Scientist: What surface of the target does the binder cover?

Colleague: Several strands and a largely hydrophobic helix face on a peptidase A2 domain-containing protein from Cylindrotheca closterium. All structures and outcomes here are computed, not measured.

Scientist: The target sequence is MSTPVLHIRIQEKLGTPKCKTIRALLDSGTSSTILDLRHAKKLRVKRASTTSWATAAGTFETSQRAKVCMQLPQLSESLTIDTDVHLAKSISPRYDMIIGRDLMRELGIKMDFEYDMIEYQNLSIPMTDINELDALNDLQFITGIKEPKSTAEAVERVSKILDAKYAPVL

The starting minibinder, our first baseline, is MSEGERPMYLFNIPNAPDSVDLDVFEKGLEKLGEKYGRPPRVKRLAPNAFRMFLKDGSILDVVIRFKQ

Structure prediction before any mutation:
Amino acid sequence: MSTPVLHIRIQEKLGTPKCKTIRALLDSGTSSTILDLRHAKKLRVKRASTTSWATAAGTFETSQRAKVCMQLPQLSESLTIDTDVHLAKSISPRYDMIIGRDLMRELGIKMDFEYDMIEYQNLSIPMTDINELDALNDLQFITGIKEPKSTAEAVERVSKILDAKYAPVL
Amino acid sequence: MSEGERPMYLFNIPNAPDSVDLDVFEKGLEKLGEKYGRPPRVKRLAPNAFRMFLKDGSILDVVIRFKQ
């Protein structure tokens, strides 16, 4: 089954350029966004009321929060977000963050389970198996705005992207 | 930075008319995969989403969205 996962880049320390890529599960069943505490080692951590969360990735308790700066290159190459997250120990071996309804609402992220897509503005991002994501480190984005008139035209558009990418080296 | 040696590209094709045949489209991508790809060449992730595995190790995801 396809899973709604985004790759995000998060600053290791606020206001510094060093980032790491982490995996975030989108979970509309969770009201707030939760980051694994292991990614907050250099962040300014604040105490918060102890809260228990039952999420798609498991059950967690949080008693700390932190401000984070993150980029979502799958949604936009320039999108940078400052937000406040809850911190939990050992969220999952597969996920570093649970993106809840707070952040999904703020960003306007939608999930389409009829077609297994994550939707943002005019973009659709396929849901995928987390194990296939293990082979990918970075995401580059190519937008297609024009509608095709036929199957052959749709194939031709992909051919043009590949021709442009490989023309001098193929 | 040679980390991330496998970039992933996302190409979204919007507002496709009902005449676009996804099975025929997939076969077209498989033919392109013979020229530009390496095994498994093309994997269908969802009814309207396809992953192409390219010779340089990169990935091209293609999504077709139908007109509503």
């Amino acid at each position: 089954m396809s899973t709604p996962v985004l790759h995000i880049r998060i600053q290791e320390k606020l206001g510094t350029p060093k980032c790491k890529t982490i995996r975030a599960l989108l979970d509309s069943g969770t009201s707030s966004t939760i980051l694994d505490l292991r990614h907050a080692k250099k962040l300014r951590v604040k105490r918060a009321s102890t809260t228990s969360w039952a999420t798609a990735a498991g059950t967690f308790e949080t008693s700390q929060r932190a401000k984070v700066c993150m980029q979502l290159p799958q949604l936009s190459e320039s999108l940078t977000i400052d937000t406040d997250v809850h911190l939990a120990k050992s969220i999952s071996p597969r996920y570093d963050m649970i993106i809840g309804r707070d952040l999904m609402r703020e960003l306007g992220i939608k999930m389409d389970f009829e077609y297994d897509m994550i939707e943002y503005q005019n973009l659709s991002i396929p849901m995928t198996d987390i194990n296939e994501l293990d082979a990918l480190n970075d995401l580059q984005f190519i937008t297609g705005i024009k509608e095709p008139k036929s199957t052959a035209e749709a194939v031709e558009r992909v051919s043009k992207i590949l021709d442009a990418k490989y023309a001098p080296v193929l | 930075m040679s980390e991330g040696e496998r970039p992933m590209y996302l190409f979204n094709i919007p507002n496709a008319p009902d005449s676009v045949d996804l099975d025929v489209f997939e076969k077209g991508l498989e033919k392109l995969g013979e020229k530009y790809g390496r095994p498994p060449r093309v994997k269908r992730l969802a009814p309207n989403a396809f992953r192409m595995f390219l010779k340089d190790g990169s990935i091209l995801d293609v999504v077709i969205r139908f007109k509503q």

What does the mutation V63Y do in the binder's fourth strand?

Colleague: Predicted binding is essentially unchanged. Valine touches the target's Met117 and Pro126, while the larger tyrosine keeps only Pro126. The baseline stays.

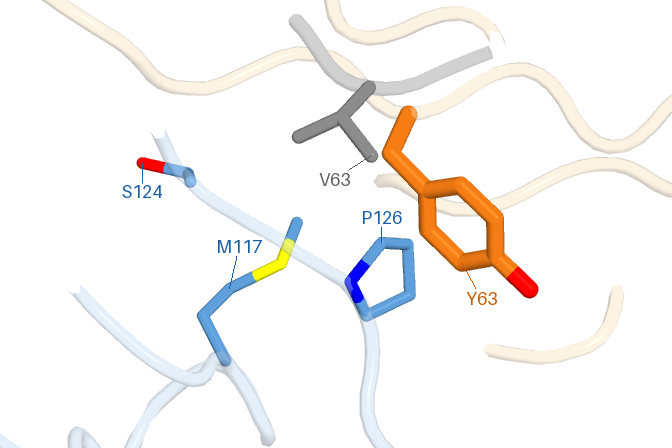
V63Y beside Met117, Ser124 and Pro126, with the old side chain gray, the new one orange and target residues blue. Each close-up shows one of several predicted models, with close polar atoms joined by dashes; the text goes by what most predictions agree on, which may be fewer bonds.

Scientist: And V24I, in the first helix?

Colleague: It performs about the same in silico and isn't kept. Both side chains rest against the target's Thr151, so the extra carbon finds no new partner.

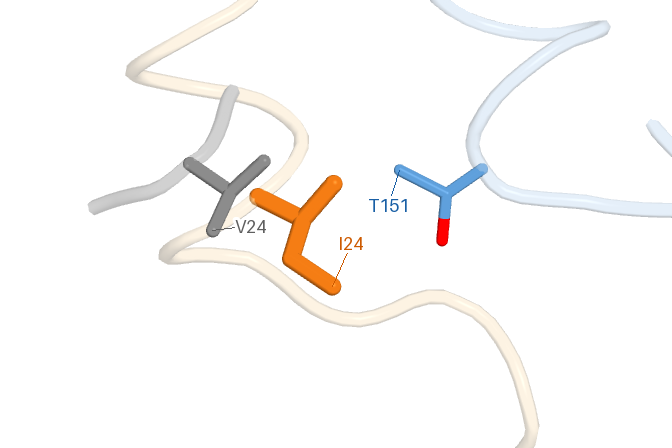
V24I beside the target's Thr151.

Scientist: What about D21A/Y36W/R51F?

Colleague: Predicted binding is much weaker, and the binder cannot be placed reliably. In the baseline, its Asp21 backbone and Tyr36 hydrogen-bond to the target's Thr151 and Asp163, and Arg51 pairs with Glu132. Losing the hydroxyl or the charge could matter, but the mutations can't be separated.

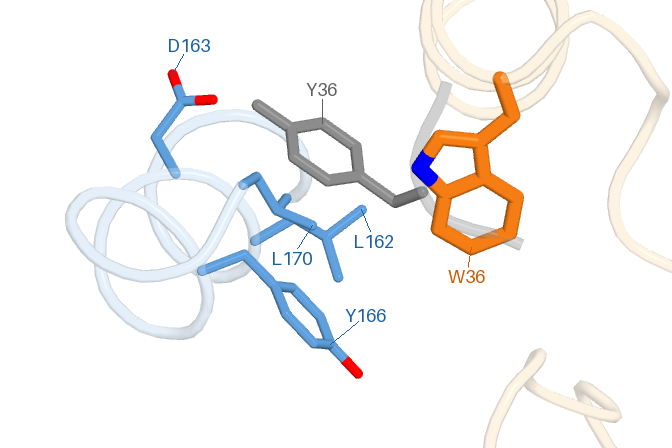
Y36W laid onto the baseline pose, near the target's Leu162, Asp163 and Tyr166.

Scientist: How does V62F fare in the fourth strand?

Colleague: It underperforms in silico. Phenylalanine still meets the target's Val158, but the pose shifts and the binder's Met8 loses its backbone pairing with Asp138. The ring may be too bulky here.

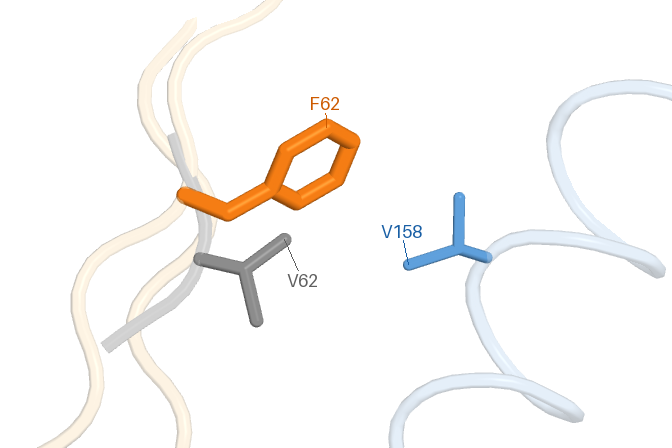
V62F beside the target's Val158, with the old binder laid onto the new pose.

Scientist: And K43P, in the second strand?

Colleague: It is predicted to impair binding, and the pose becomes uncertain. Lysine forms a salt bridge with the target's Glu132. Proline removes that charge and a backbone hydrogen-bond donor, so it might also disturb the strand.

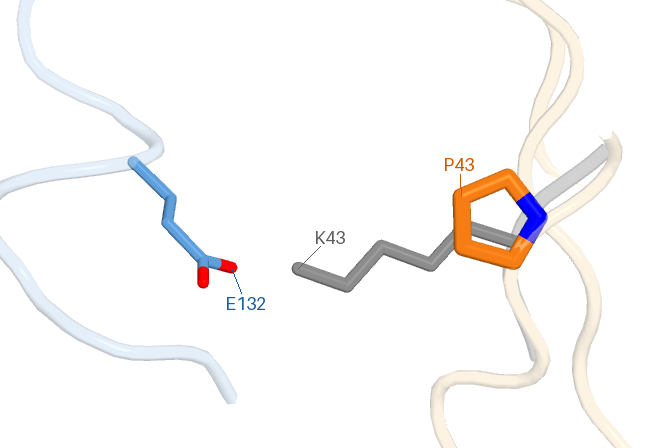
K43P near the target's Glu132.

Scientist: What happens with V20R/D21N/A49W?

Colleague: Predicted binding is weaker, with no trustworthy pose. The binder's Val20 and Asp21 originally sit by the target's Thr151, and Ala49 by Met117. Arginine or tryptophan could crowd these sites, though no single mutation can be blamed.

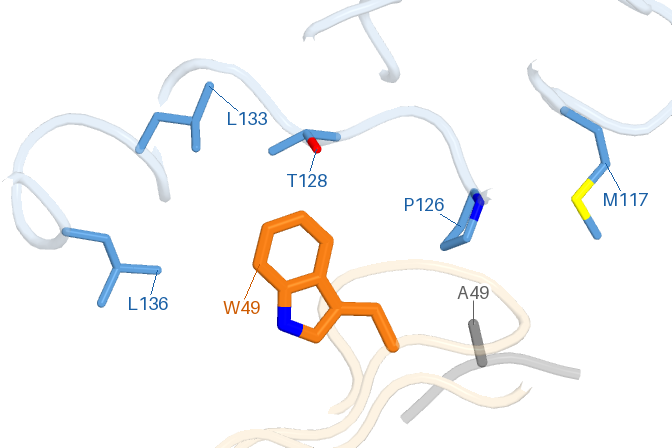
A49W near the target's Met117, Pro126 and Thr128.

Scientist: And P14R/F25M/R51F?

Colleague: This design underperforms badly in silico, and its placement is unresolved. It replaces a proline against the target's Gly144, a ring covering Ala154, Val155 and Val158, and Glu132's arginine partner. Both designs containing R51F fare very poorly, but neither isolates it.

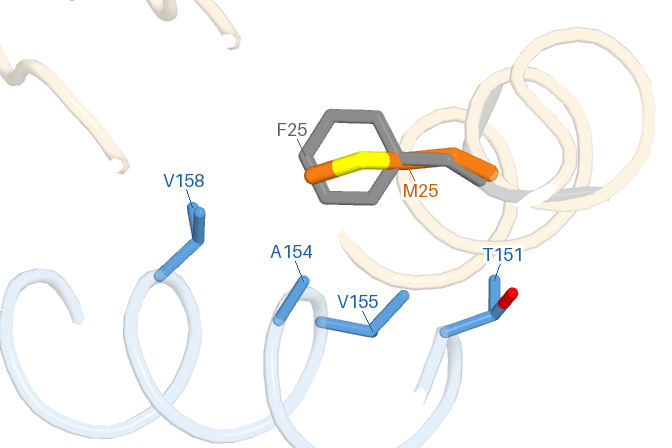
F25M laid onto the baseline pose, near the target's Ala154, Val155 and Val158.

Scientist: What about M8Q/F11L/P14I, all in the first strand?

Colleague: Together they are predicted to improve binding, and become the baseline. The binder's Gln8 keeps methionine's contact with the target's Leu139 but loses the backbone pairing. Leu11 retains Gly144 and Ile161 from phenylalanine's broader patch, and Ile14 only grazes the loop around Glu147. These sparser contacts don't explain the gain.

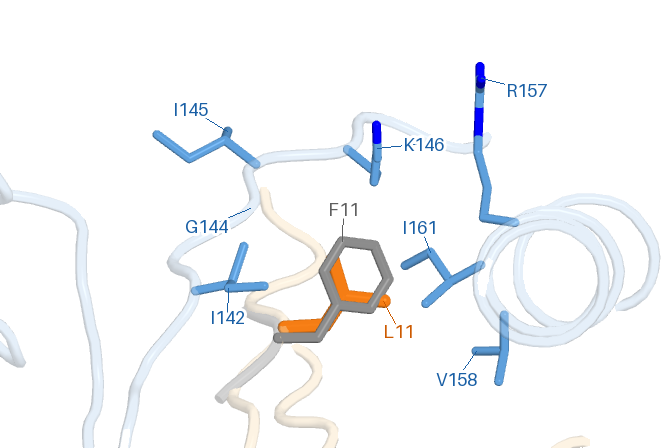
F11L near the target's Ile142, Gly144, Val158 and Ile161.

Scientist: How does L54W do in the third strand?

Colleague: Predicted binding holds level, so leucine stays. Tryptophan keeps the target's Leu162 and Tyr166 but loses Lys165, while the binder's Lys35 gains a salt bridge to Asp163. These changes may offset each other.

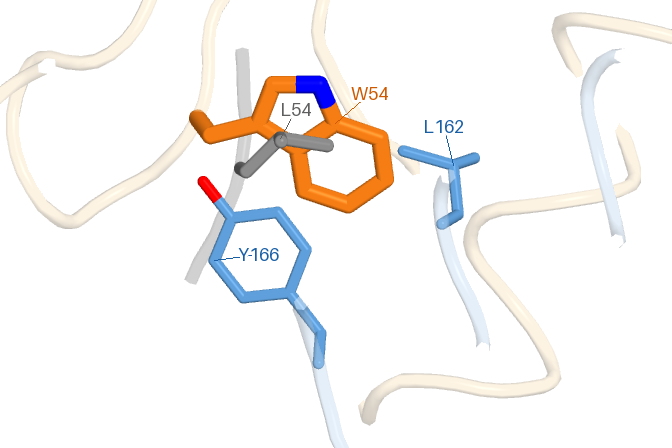
L54W beside the target's Leu162 and Tyr166, with the old binder laid onto the new pose.

Scientist: And N12K, in the first strand?

Colleague: It makes little difference in silico and isn't adopted. Asparagine touches the target's Leu123 and hydrogen-bonds to Ser124's backbone. Lysine instead lies against Ile142 and Ile161, apparently an even trade.

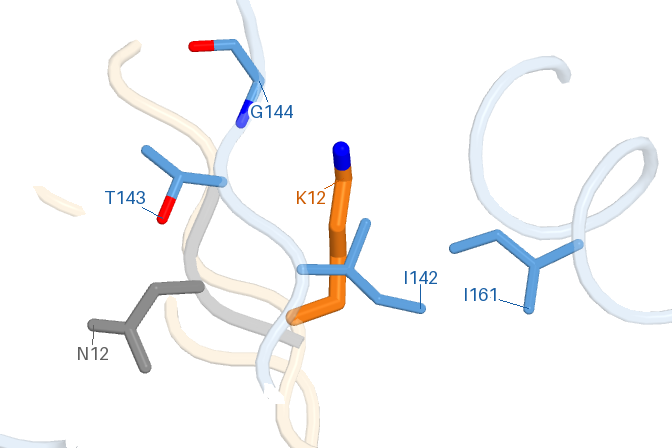
N12K near the target's Ile142 and Ile161, with the old binder laid onto the new pose.

Scientist: What of S58P, in the fourth strand?

Colleague: Predicted binding is similar, and the baseline stands. Serine's hydrogen bond to the target's Lys165 disappears, as do the binder's Asp56 contacts with Lys165 and Tyr166. New contacts with Leu136 and Asn137 near the binder's N-terminus may compensate.

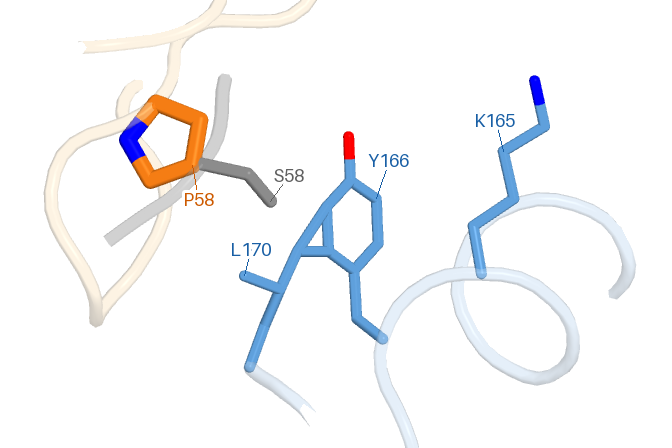
S58P near the target's Lys165 and Tyr166.

Scientist: And A49V, in the third strand?

Colleague: It outperforms the baseline in silico and replaces it. Alanine hardly reaches the target's Met117, whereas valine packs against both Met117 and Pro126. A modest hydrophobic addition plausibly fills spare room, and the binder's Arg51 also gains a hydrogen bond to Met127's backbone.

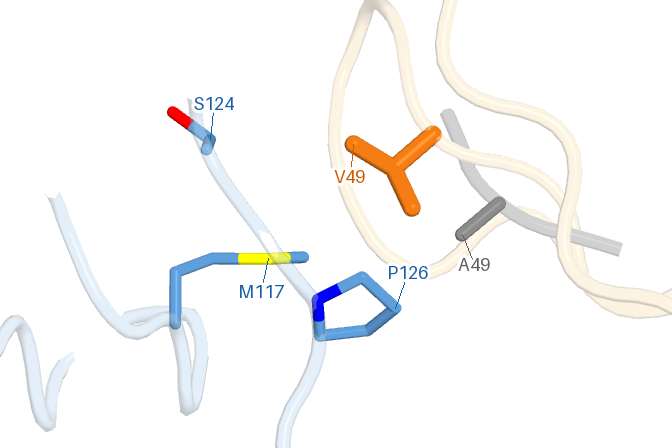
A49V beside the target's Met117, Ser124 and Pro126.

Scientist: What does K67V do in the final loop?

Colleague: Predicted binding is weaker. Lysine forms a salt bridge with the target's Glu147, which valine merely brushes. Losing that charge pair is the likely cost.

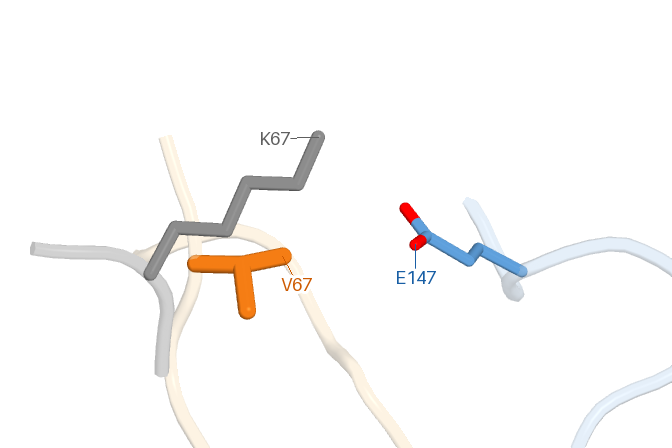
K67V beside the target's Glu147.

Scientist: How about V24E, in the first helix?

Colleague: It is predicted to improve binding and joins the baseline. Glutamate rests on the target's Thr151, as valine and isoleucine do, so that contact doesn't explain the gain. Elsewhere, the binder's Arg65 gains a hydrogen bond to Asn122, while its Asn12 loses one to Ile142.

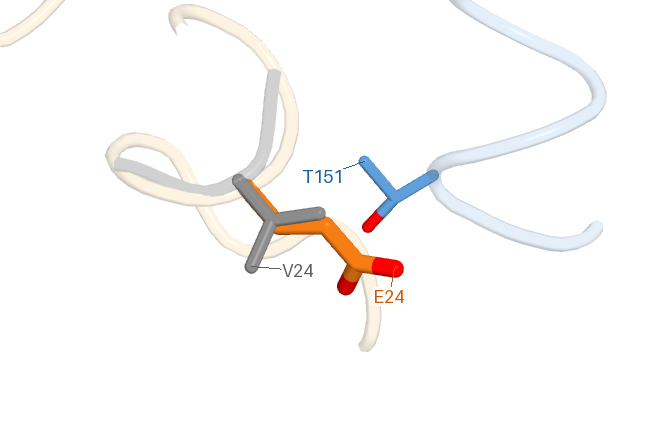
V24E beside the target's Thr151.

Scientist: And N15R, at the end of the first strand?

Colleague: Predicted binding is far weaker. Asparagine only skims the target's loop, while arginine lies against Glu147 without forming a salt bridge. The binder's Gln8 and Phe66 lose hydrogen bonds to Asp138 and Asn122, suggesting the long side chain unsettles the fit.

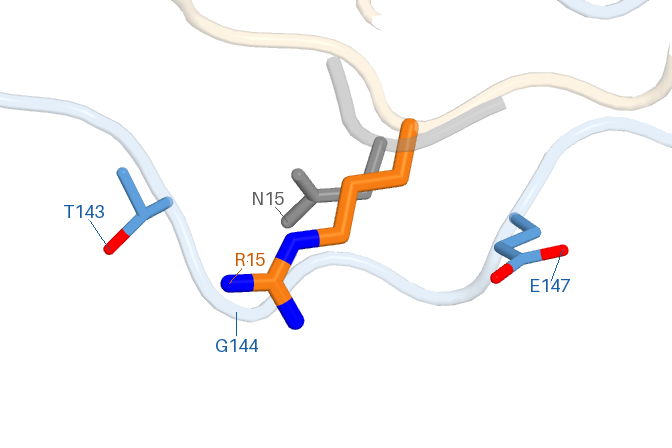
N15R near the target's Thr143, Gly144 and Glu147.

Scientist: What about L10N, in the same strand?

Colleague: It is predicted to impair binding severely. Leucine packs against the target's Gln140, whereas asparagine hydrogen-bonds to Lys165. The binder's Pro7 and Gln8 lose their bonds to Asn137 and Asp138, perhaps because asparagine supports a strand less well.

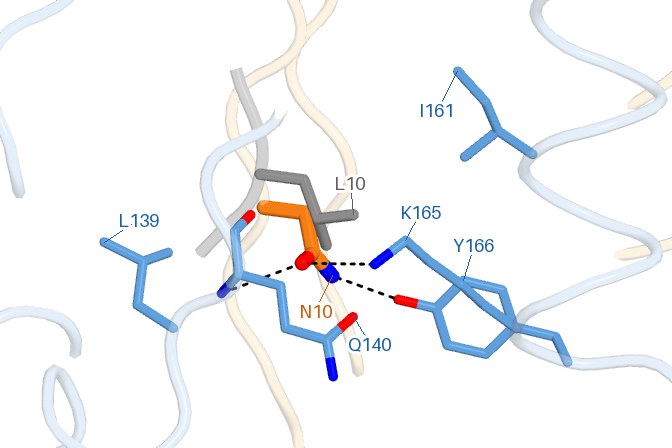
L10N near the target's Gln140, Ile161 and Lys165.

Scientist: And L54I, in the third strand?

Colleague: It underperforms by a wide margin in silico. Leucine touches the target's Leu162, Lys165 and Tyr166, but isoleucine keeps only Tyr166, and the pose shifts. Since the tolerated tryptophan also reaches Leu162, that contact may be what matters, and isoleucine's branch near the backbone may prevent it.

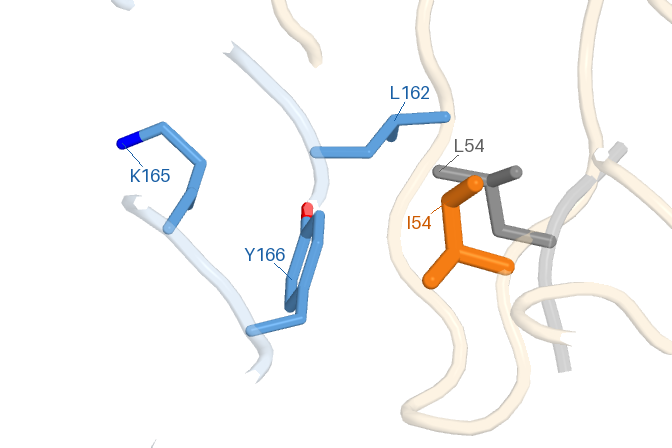
L54I near the target's Leu162, Lys165 and Tyr166.

Scientist: How does I13Y fare in the first strand?

Colleague: Predicted binding is much weaker. Isoleucine packs against the target's Leu123 and Thr143, and its backbone pairs with Ile142 and Gly144. Tyrosine keeps Leu123 and hydrogen-bonds to Gln74's backbone but loses the pairing, probably because its ring pushes the strand aside.

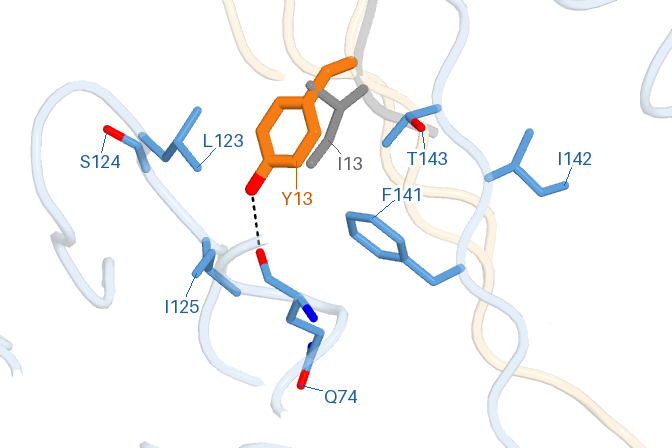
I13Y near the target's Gln74, Leu123, Ile142 and Thr143.

Scientist: Which design is best overall?

Colleague: The one carrying M8Q/F11L/P14I/V24E/A49V, whose predicted binding is far stronger than the start's, with a confidently modelled interface. Its sequence is MSEGERPQYLLNIINAPDSVDLDEFEKGLEKLGEKYGRPPRVKRLAPNVFRMFLKDGSILDVVIRFKQ

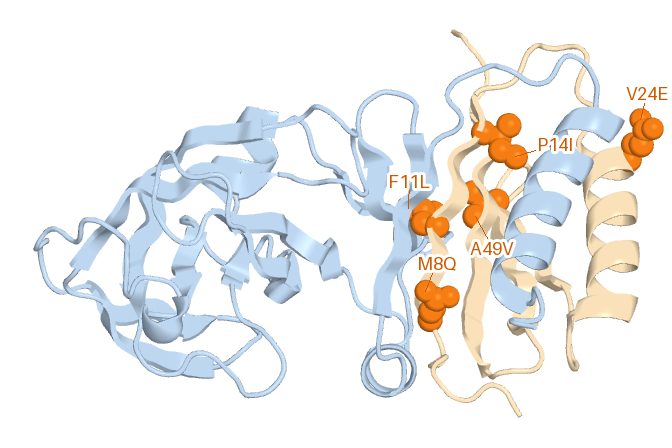
The final complex, with the target pale blue, the binder pale orange and mutated side chains as orange spheres.

Scientist: So what does this target want from a binder?

Colleague: The predictions favor a strand paired along the target's Asp138 to Gly144, here through the binder's Tyr9, Leu11 and Ile13, with leucine at 10 and isoleucine at 13. The target's helix from Ala154 to Tyr166 is covered by hydrophobic side chains, including the binder's Phe25, Leu32, Tyr36, Leu54 and Val62, though not all are probed individually.

Around that core, they favor valine at binder position 49 against the target's Met117 and Pro126, glutamate at 24, and lysine at 67 facing Glu147. They disfavor aromatic bulk at binder positions 13 and 62, asparagine at 10, arginine at 15, proline at 43 and isoleucine at 54.